The target is the bacterial small ribosomal subunit protein bS16.

Target sequence: MAVRIRLARIGGKKQPSYRIIVTDSENINLSNHLEQIGFYNPRAEKDNIKIDLAKYDNWIKKGAKPTETVATLIKALRRANPPA

Starting nanobody, numbered sequentially along the chain: QVQLQESGGGLVQAGGSLRLSCAASGGSSRLEAAGWFRQAPGKEREFVAASRRLSGSTYYADSVRGRFTISRDNAKNTVYLEMNSLKPEDTAVYYCAADTYLTNRELPRIDYDFWGQGTQVTVSS

Folding the sequences together gives this model.
Amino acid sequence: MAVRIRLARIGGKKQPSYRIIVTDSENINLSNHLEQIGFYNPRAEKDNIKIDLAKYDNWIKKGAKPTETVATLIKALRRANPPA
Amino acid sequence: QVQLQESGGGLVQAGGSLRLSCAASGGSSRLEAAGWFRQAPGKEREFVAASRRLSGSTYYADSVRGRFTISRDNAKNTVYLEMNSLKPEDTAVYYCAADTYLTNRELPRIDYDFWGQGTQVTVSS
Repeated sequence: MAVRIRLARIGGKKQPSYRIIVTDSENINLSNHLEQIGFYNPRAEKDNIKIDLAKYDNWIKKGAKPTETVATLIKALRRANPPA
Repeated sequence: QVQLQESGGGLVQAGGSLRLSCAASGGSSRLEAAGWFRQAPGKEREFVAASRRLSGSTYYADSVRGRFTISRDNAKNTVYLEMNSLKPEDTAVYYCAADTYLTNRELPRIDYDFWGQGTQVTVSS
């Protein structure tokens, strides 16, 4: 079982937006996901990404593999929210 | 889903102190932003204080700045409000509010995702 964390498009071609979902890599139908853990709207100037980091971190610990796109988004969000 | 439970309210004389607690349960999620609101009878609910989990940054309403302190115990998933130098005007139901998503939204806002049921604080003269 190869668990991935990836974007799933929910917007139209002109206004794309995405869920951040956890899915089995053998499931080509993204509607059959294990869990949704966030949201991404590339056209928003602010608040364009939200993520439940507790769920993300737990899936990573269990061996889930994020796509390069998801990993880049999460890294950027963490940099914008530096720990004290 | 995360559920929030306030405690620590009660009756106190003016000039006194109280500490409110807000415990989160019902999930493994973190409180990425959390804060306190209050509502007196016949008034709109108003922002009191909030903090971010990661940066530790805080924001206070002007009416409570210098008298109230927000703090957190992230290991217990709990948020506190230490209220000092209480005035009769602080009498209200105090609500805990939180988001479990990490975002860049500002702290002083009314549209938090999760809310507690409230705890009564009464300050007598």

All structures and binding effects described here are predicted by computation rather than measured at the bench.

## Tyr101 to Phe

With p.Tyr101Phe in CDR3, the nanobody is expected to be a much weaker binder than the starting design, our first incumbent. Tyr101 lies against the target's Lys50, Ile51 and Asp52, whereas the mutant cannot be placed reliably on the target. Phenylalanine lacks only the hydroxyl, so that group seems to matter, although no hydrogen bond from it to the target is seen.

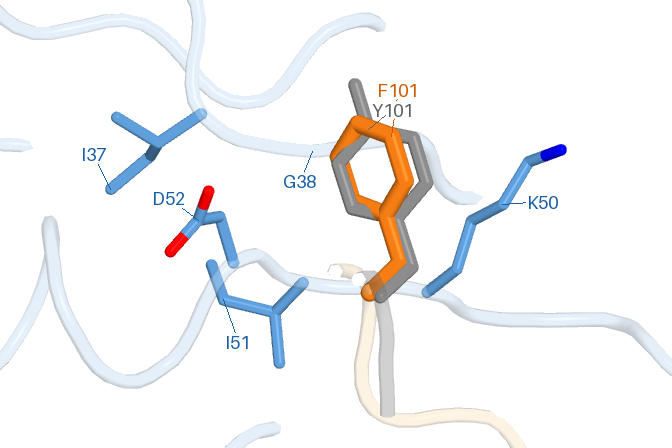
p.Tyr101Phe, with the old side chain in gray, the new one in orange, and target residues including Lys50, Ile51 and Asp52 in blue. The close-ups each come from a single predicted structure, whose polar contacts are dashed; only those that persist from model to model count as bonds in the text.

## Glu32 to Asp

The CDR1 mutation p.Glu32Asp is expected to give a much weaker binder. Glu32 only grazes the target's Leu53, yet shortening it while keeping its charge leaves no dependable model of the complex. So light a contact does not explain the result.

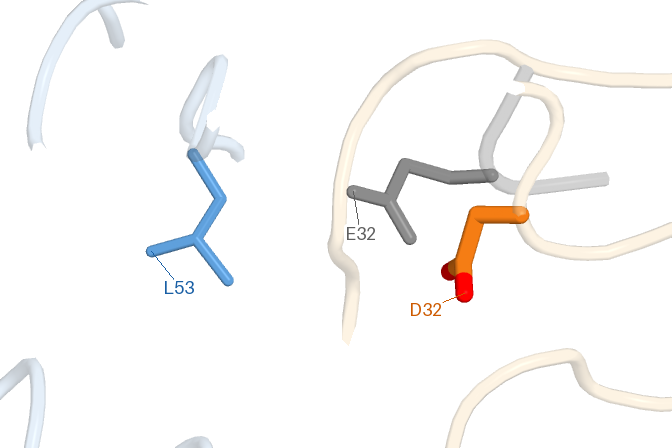
p.Glu32Asp beside the target's Leu53.

## Glu32 to Leu

A much weaker binder is expected from p.Glu32Leu. A hydrophobic side chain might seem a good neighbor for the target's Leu53, but the binding mode becomes uncertain. Since aspartate also fares badly, both the reach and the polar tip of glutamate may matter, perhaps for the nanobody's own loop shape.

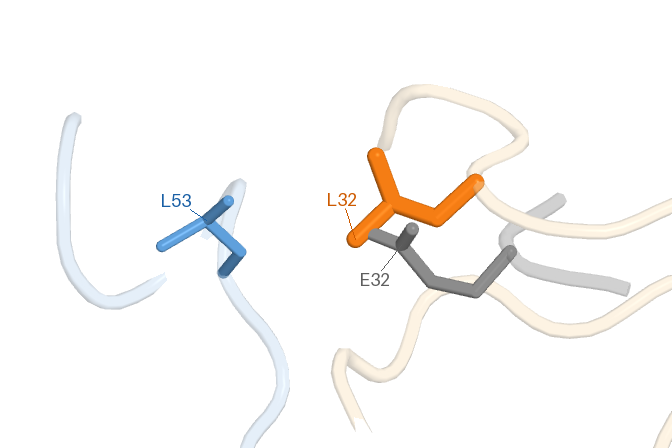
p.Glu32Leu near Leu53 of the target.

## Leu102 to Lys

Back in CDR3, p.Leu102Lys is expected to make the nanobody a far weaker binder. Leu102 forms a backbone-to-backbone hydrogen bond with the target's strand residue Ile51, and its side chain nestles among the target's Leu53, Leu77 and Asn81. No trustworthy arrangement emerges with lysine, probably because burying a charge between leucines is costly.

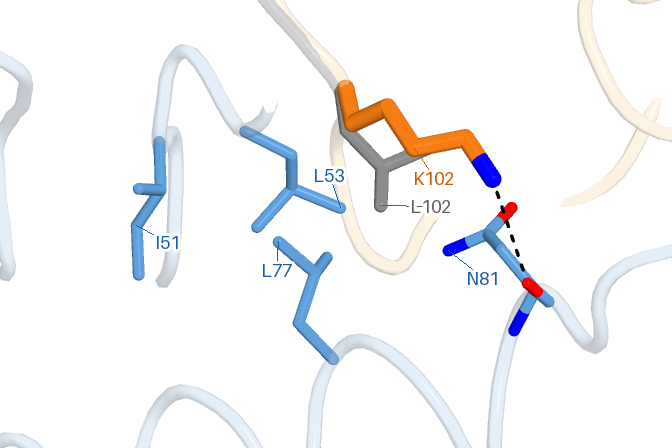
p.Leu102Lys with the target's Ile51, Leu53, Leu77 and Asn81.

## Arg30 to Ala

The CDR1 mutant p.Arg30Ala is expected to be a stronger binder and becomes the incumbent. Arg30 rests on the target's Ala54 and forms a salt bridge with its Asp57, while alanine merely brushes Ala54. The backbone hydrogen bond between the binder's Leu54 and the target's Ala84 also disappears.

These losses do not account for a gain. Possibly an exposed salt bridge repays too little of the cost of fixing a long, flexible arginine in place.

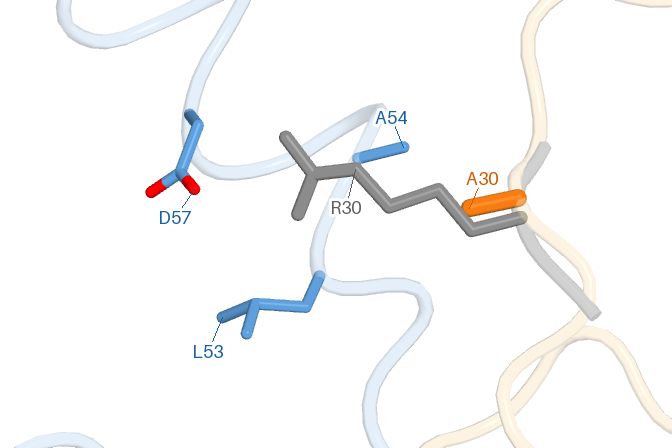
p.Arg30Ala with target residues Leu53, Ala54 and Asp57.

## Glu32 to Tyr

Added to the new incumbent, p.Glu32Tyr is expected to yield a much weaker binder. Glu32 now skims the target's Leu53 and Ala54, and with tyrosine there is no convincing docked structure. Shorter, hydrophobic and aromatic replacements have all fared badly, which suggests a role for glutamate that its target contacts do not reveal.

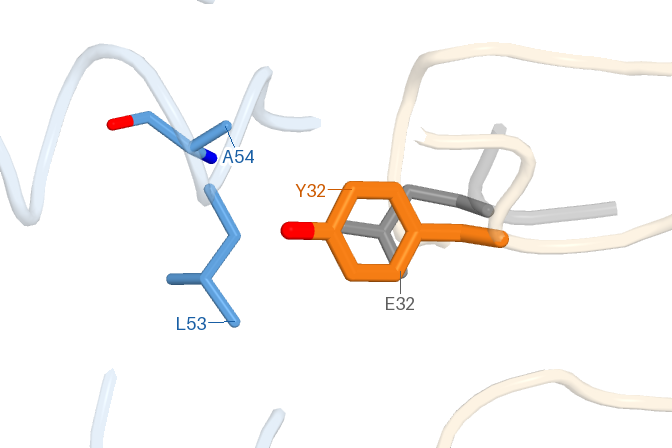
p.Glu32Tyr next to the target's Leu53 and Ala54.

## Ser55 to Ile

In CDR2, p.Ser55Ile is expected to produce a far weaker binder. The binder's Ser55 makes only glancing contact with Pro82, Pro83 and Ala84 at the end of the target chain, and the mutant has no well-defined position on the target. A bulky, beta-branched side chain may crowd this spot or distort the loop.

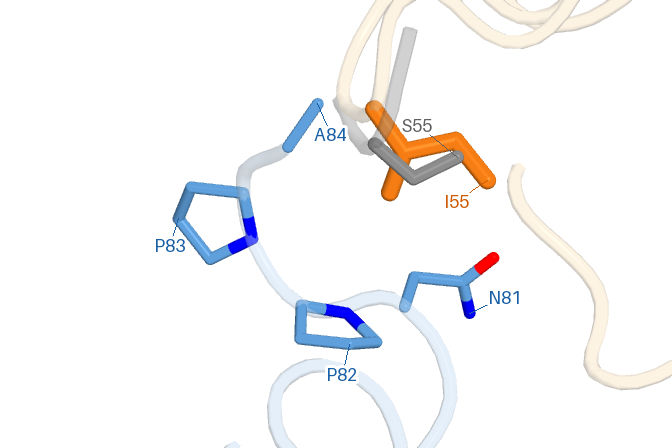
p.Ser55Ile with the target's Asn81, Pro82, Pro83 and Ala84.

## Leu54 to Tyr

The neighboring CDR2 mutation, p.Leu54Tyr, is expected to give a stronger binder, and it joins p.Arg30Ala in the incumbent. Leucine only just reaches the target's Leu53 and Asn81. Tyrosine settles against both, extends to the target's Arg78 and hydrogen bonds with it. In CDR1, the binder's Ser28 also gains a hydrogen bond to the target's Lys55.

A broad ring with a polar tip plausibly suits this patch, which mixes hydrophobic surface with hydrogen-bonding groups.

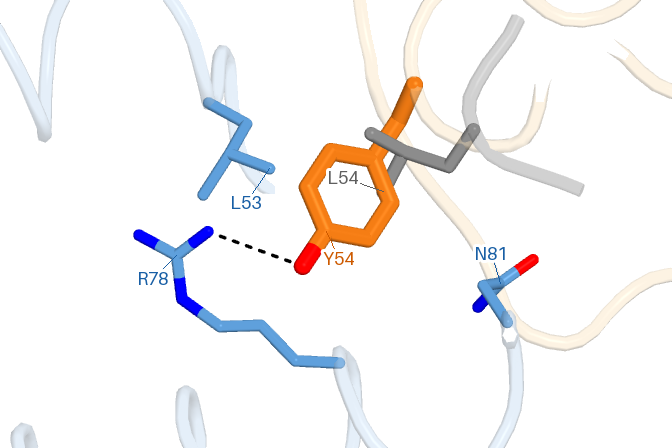
p.Leu54Tyr with Leu53, Arg78 and Asn81 of the target.

## Tyr54 to Val

With p.Tyr54Val, the mutant is expected to be a weaker binder than the incumbent. Valine loses the target's Arg78 altogether and makes only faint contact with its Leu53, Asn81, Pro83 and Ala84. The bond from the binder's Ser28 to the target's Lys55 goes too. A short hydrophobic group apparently cannot span this patch.

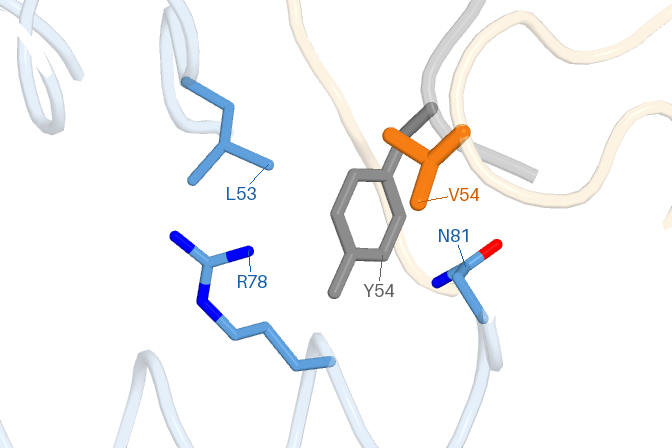
p.Tyr54Val alongside the target's Leu53, Arg78 and Asn81.

## Asp111 to Lys

A stronger binder is expected from the CDR3 charge reversal p.Asp111Lys, which is carried forward with p.Arg30Ala + p.Leu54Tyr. Neither aspartate nor lysine makes lasting contact with the target, so the contacts offer no explanation. A change in loop conformation or longer-range electrostatics is possible, but that is conjecture.

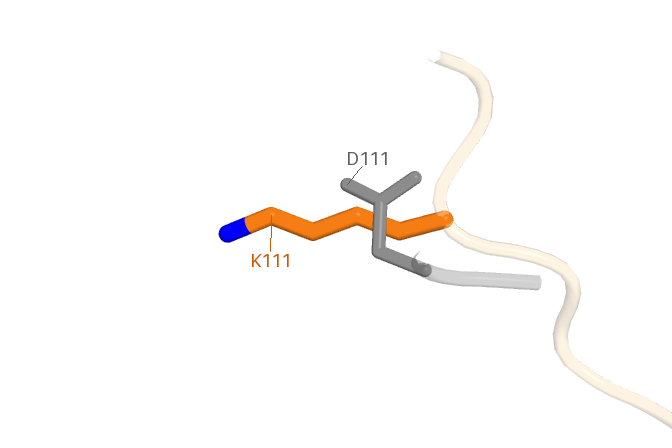
p.Asp111Lys, with no target residue close enough to be drawn.

## Tyr54 to Thr

The p.Tyr54Thr mutant is expected to be a weaker binder. Threonine stays against the target's Leu53 but gives up tyrosine's contacts with Arg78 and Asn81. Hydrogen bonds are also lost from the binder's Ser28 to the target's Lys55, and from the binder's Thr103 backbone to the target's Asn81. A hydroxyl on so short a side chain seems no substitute for tyrosine's reach.

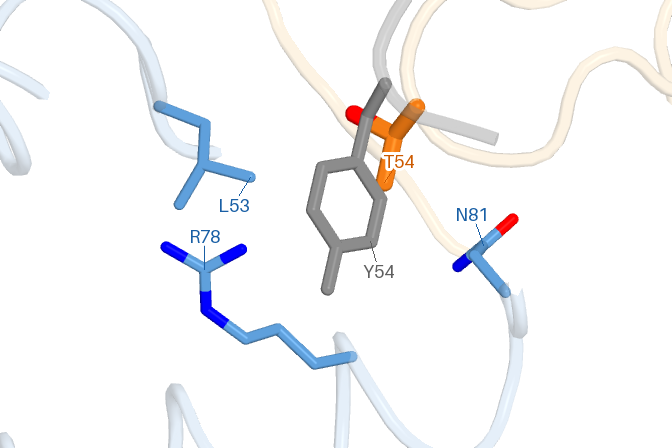
p.Tyr54Thr with target residues Leu53, Arg78 and Asn81.

## Tyr101 to Asp

For p.Tyr101Asp, the expectation is a much weaker binder. In the incumbent, Tyr101 covers the target's Phe39 as well as Lys50, Ile51 and Asp52, but the mutant's placement is unreliable. Aspartate removes the ring and would bring a negative charge near the target's Asp52. Taken with the phenylalanine result, this suggests that the site needs the whole tyrosine side chain.

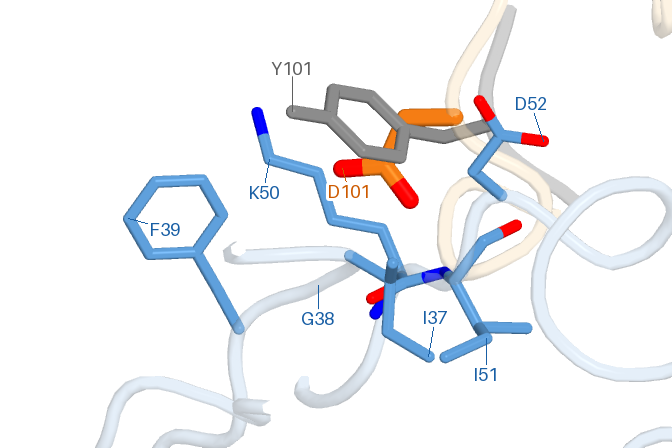
p.Tyr101Asp overlaid on the incumbent's pose, with target residues including Phe39, Lys50, Ile51 and Asp52.

## Ser55 to Glu

Introducing p.Ser55Glu is expected to leave a far weaker binder. By this stage the binder's Ser55 sits against the target's Asn81 and makes a backbone-to-backbone hydrogen bond with its Ala84. Glutamate yields no credible complex. As with isoleucine, a larger side chain may not fit where the backbones come so close.

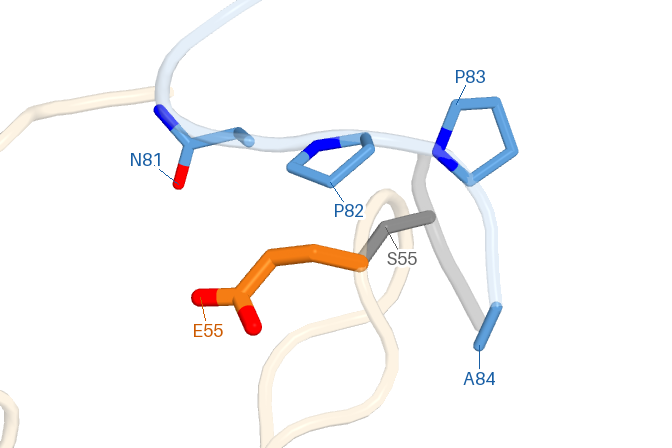
p.Ser55Glu by the target segment from Asn81 to Ala84.

## Arg53 to Tyr

The CDR2 mutation p.Arg53Tyr is expected to result in a weaker binder. The binder's Arg53 leans on the target's Ala54, whereas tyrosine finds no persistent partner. Elsewhere, the binder's Ser28 loses its bond to the target's Lys55, and Tyr101 and Leu102 lose their close contacts with the target's Phe39 and Leu53, respectively. The flexible arginine may therefore help seat the neighboring loops in a way a rigid ring cannot.

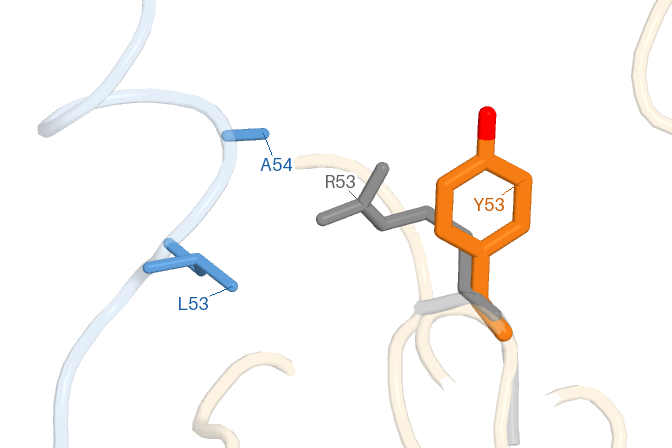
p.Arg53Tyr near the target's Leu53 and Ala54.

## Ser55 to Asp

A much weaker binder is expected with p.Ser55Asp. Aspartate only skims the target's Asn81, Pro82 and Pro83 and lacks serine's backbone bond to Ala84. The binder's Tyr54 also loses its hydrogen bond to the target's Arg78.

The binder's Arg52 comes to rest on the target's Asn81, and its Asn104 bonds to the backbone of the target's Asn48, but these gains apparently do not compensate. Every replacement tried for Ser55 is larger, making size a plausible common cause.

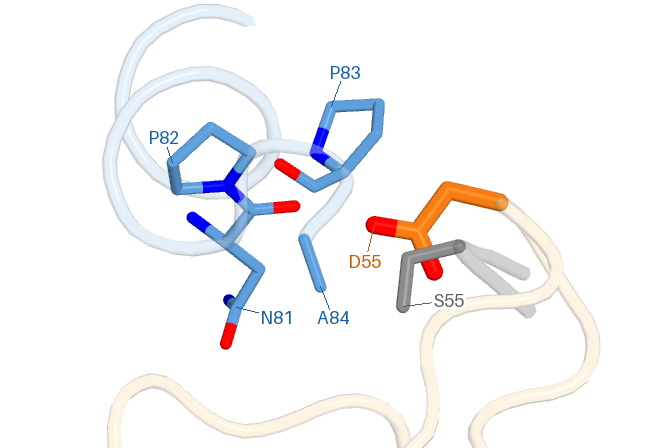
p.Ser55Asp with Asn81, Pro82, Pro83 and Ala84 of the target.

## Tyr54 to Ala

With p.Tyr54Ala, the nanobody is expected to be a far weaker binder. Alanine loses the target's Leu53 and Arg78 and just grazes its Asn81 and Pro83. The binder's Arg52 and Thr103 both lose hydrogen bonds to the target's Asn81, and Ser28 loses its bond to the target's Lys55, although Thr103 gains one to the target's Asp47. The smallest residue tried here has the largest predicted cost, consistent with a site that needs filling.

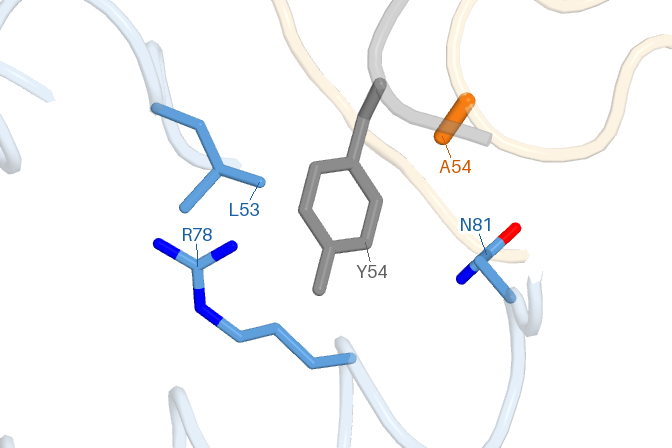
p.Tyr54Ala with the target's Leu53, Arg78 and Asn81.

## Thr103 to Leu

In CDR3, p.Thr103Leu is expected to make a much weaker binder. Thr103 contacts the target's Lys50 and hydrogen bonds through its backbone to the target's Asn81. Leucine keeps the Lys50 contact and adds one with the target's Asp47, but the backbone bond is gone.

The binder's Arg52 also lets go of the target's Asn81, and Asn104 loses its hydrogen bonds to the target's Asp47 backbone and Asn48. The larger, nonpolar side chain probably shifts the loop out of this polar network.

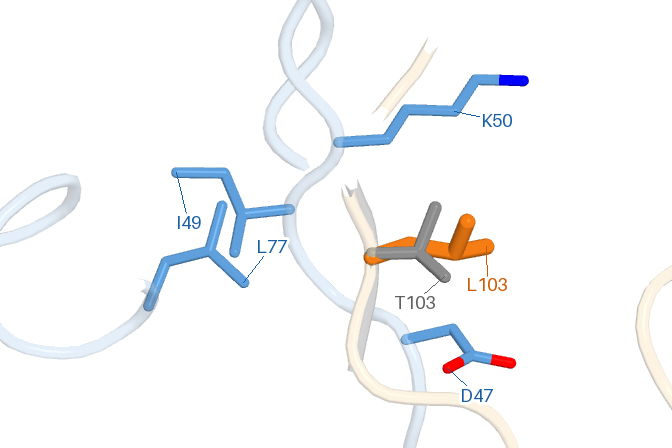
p.Thr103Leu with target residues Asp47, Ile49, Lys50 and Leu77.

## What the predictions favor

The best design overall is p.Arg30Ala + p.Leu54Tyr + p.Asp111Lys. It is expected to be a much stronger binder than the starting nanobody, and its interface is modelled with confidence.

Final sequence: QVQLQESGGGLVQAGGSLRLSCAASGGSSALEAAGWFRQAPGKEREFVAASRRYSGSTYYADSVRGRFTISRDNAKNTVYLEMNSLKPEDTAVYYCAADTYLTNRELPRIKYDFWGQGTQVTVSS

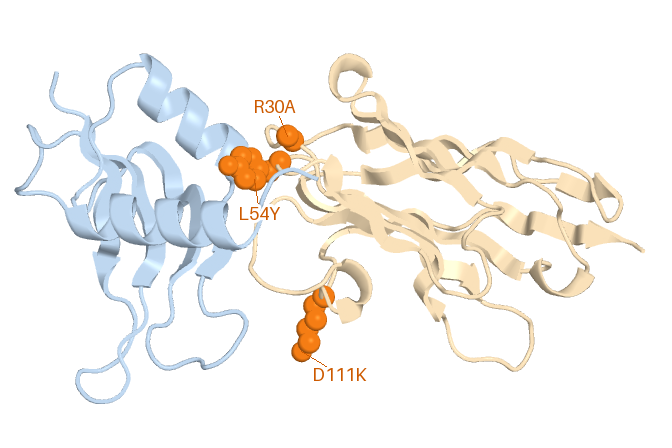
The final complex, with the target in pale blue, the binder in pale orange and the side chains that differ from the start as orange spheres.

In CDR3, the predictions favor tyrosine at 101 over the target's Phe39 and Lys50 to Asp52, hydrophobic leucine at 102 between the target's Leu53 and Leu77, and compact threonine at 103. The binder's Asn104 hydrogen bonds to the target's Asp47 and Asn48, and Arg105 forms a salt bridge with that Asp47, though neither was varied.

In CDR2, they favor arginine at 53, a long aromatic side chain with a polar tip at 54 to reach the target's Arg78, and small serine at 55. The binder's Ser28, Ser29 and Arg52, also unvaried, supply hydrogen bonds to the target's Lys55, Asp52 and Asn81, respectively. Ala30, Glu32 and Lys111 are preferred in the binder for reasons the contacts leave open.

The changes to avoid in the binder, on these predictions, are replacing Glu32, stripping the hydroxyl or ring from Tyr101, putting a charge at 102, shrinking Tyr54, swapping Arg53 for a rigid ring, and adding bulk at 55 or 103.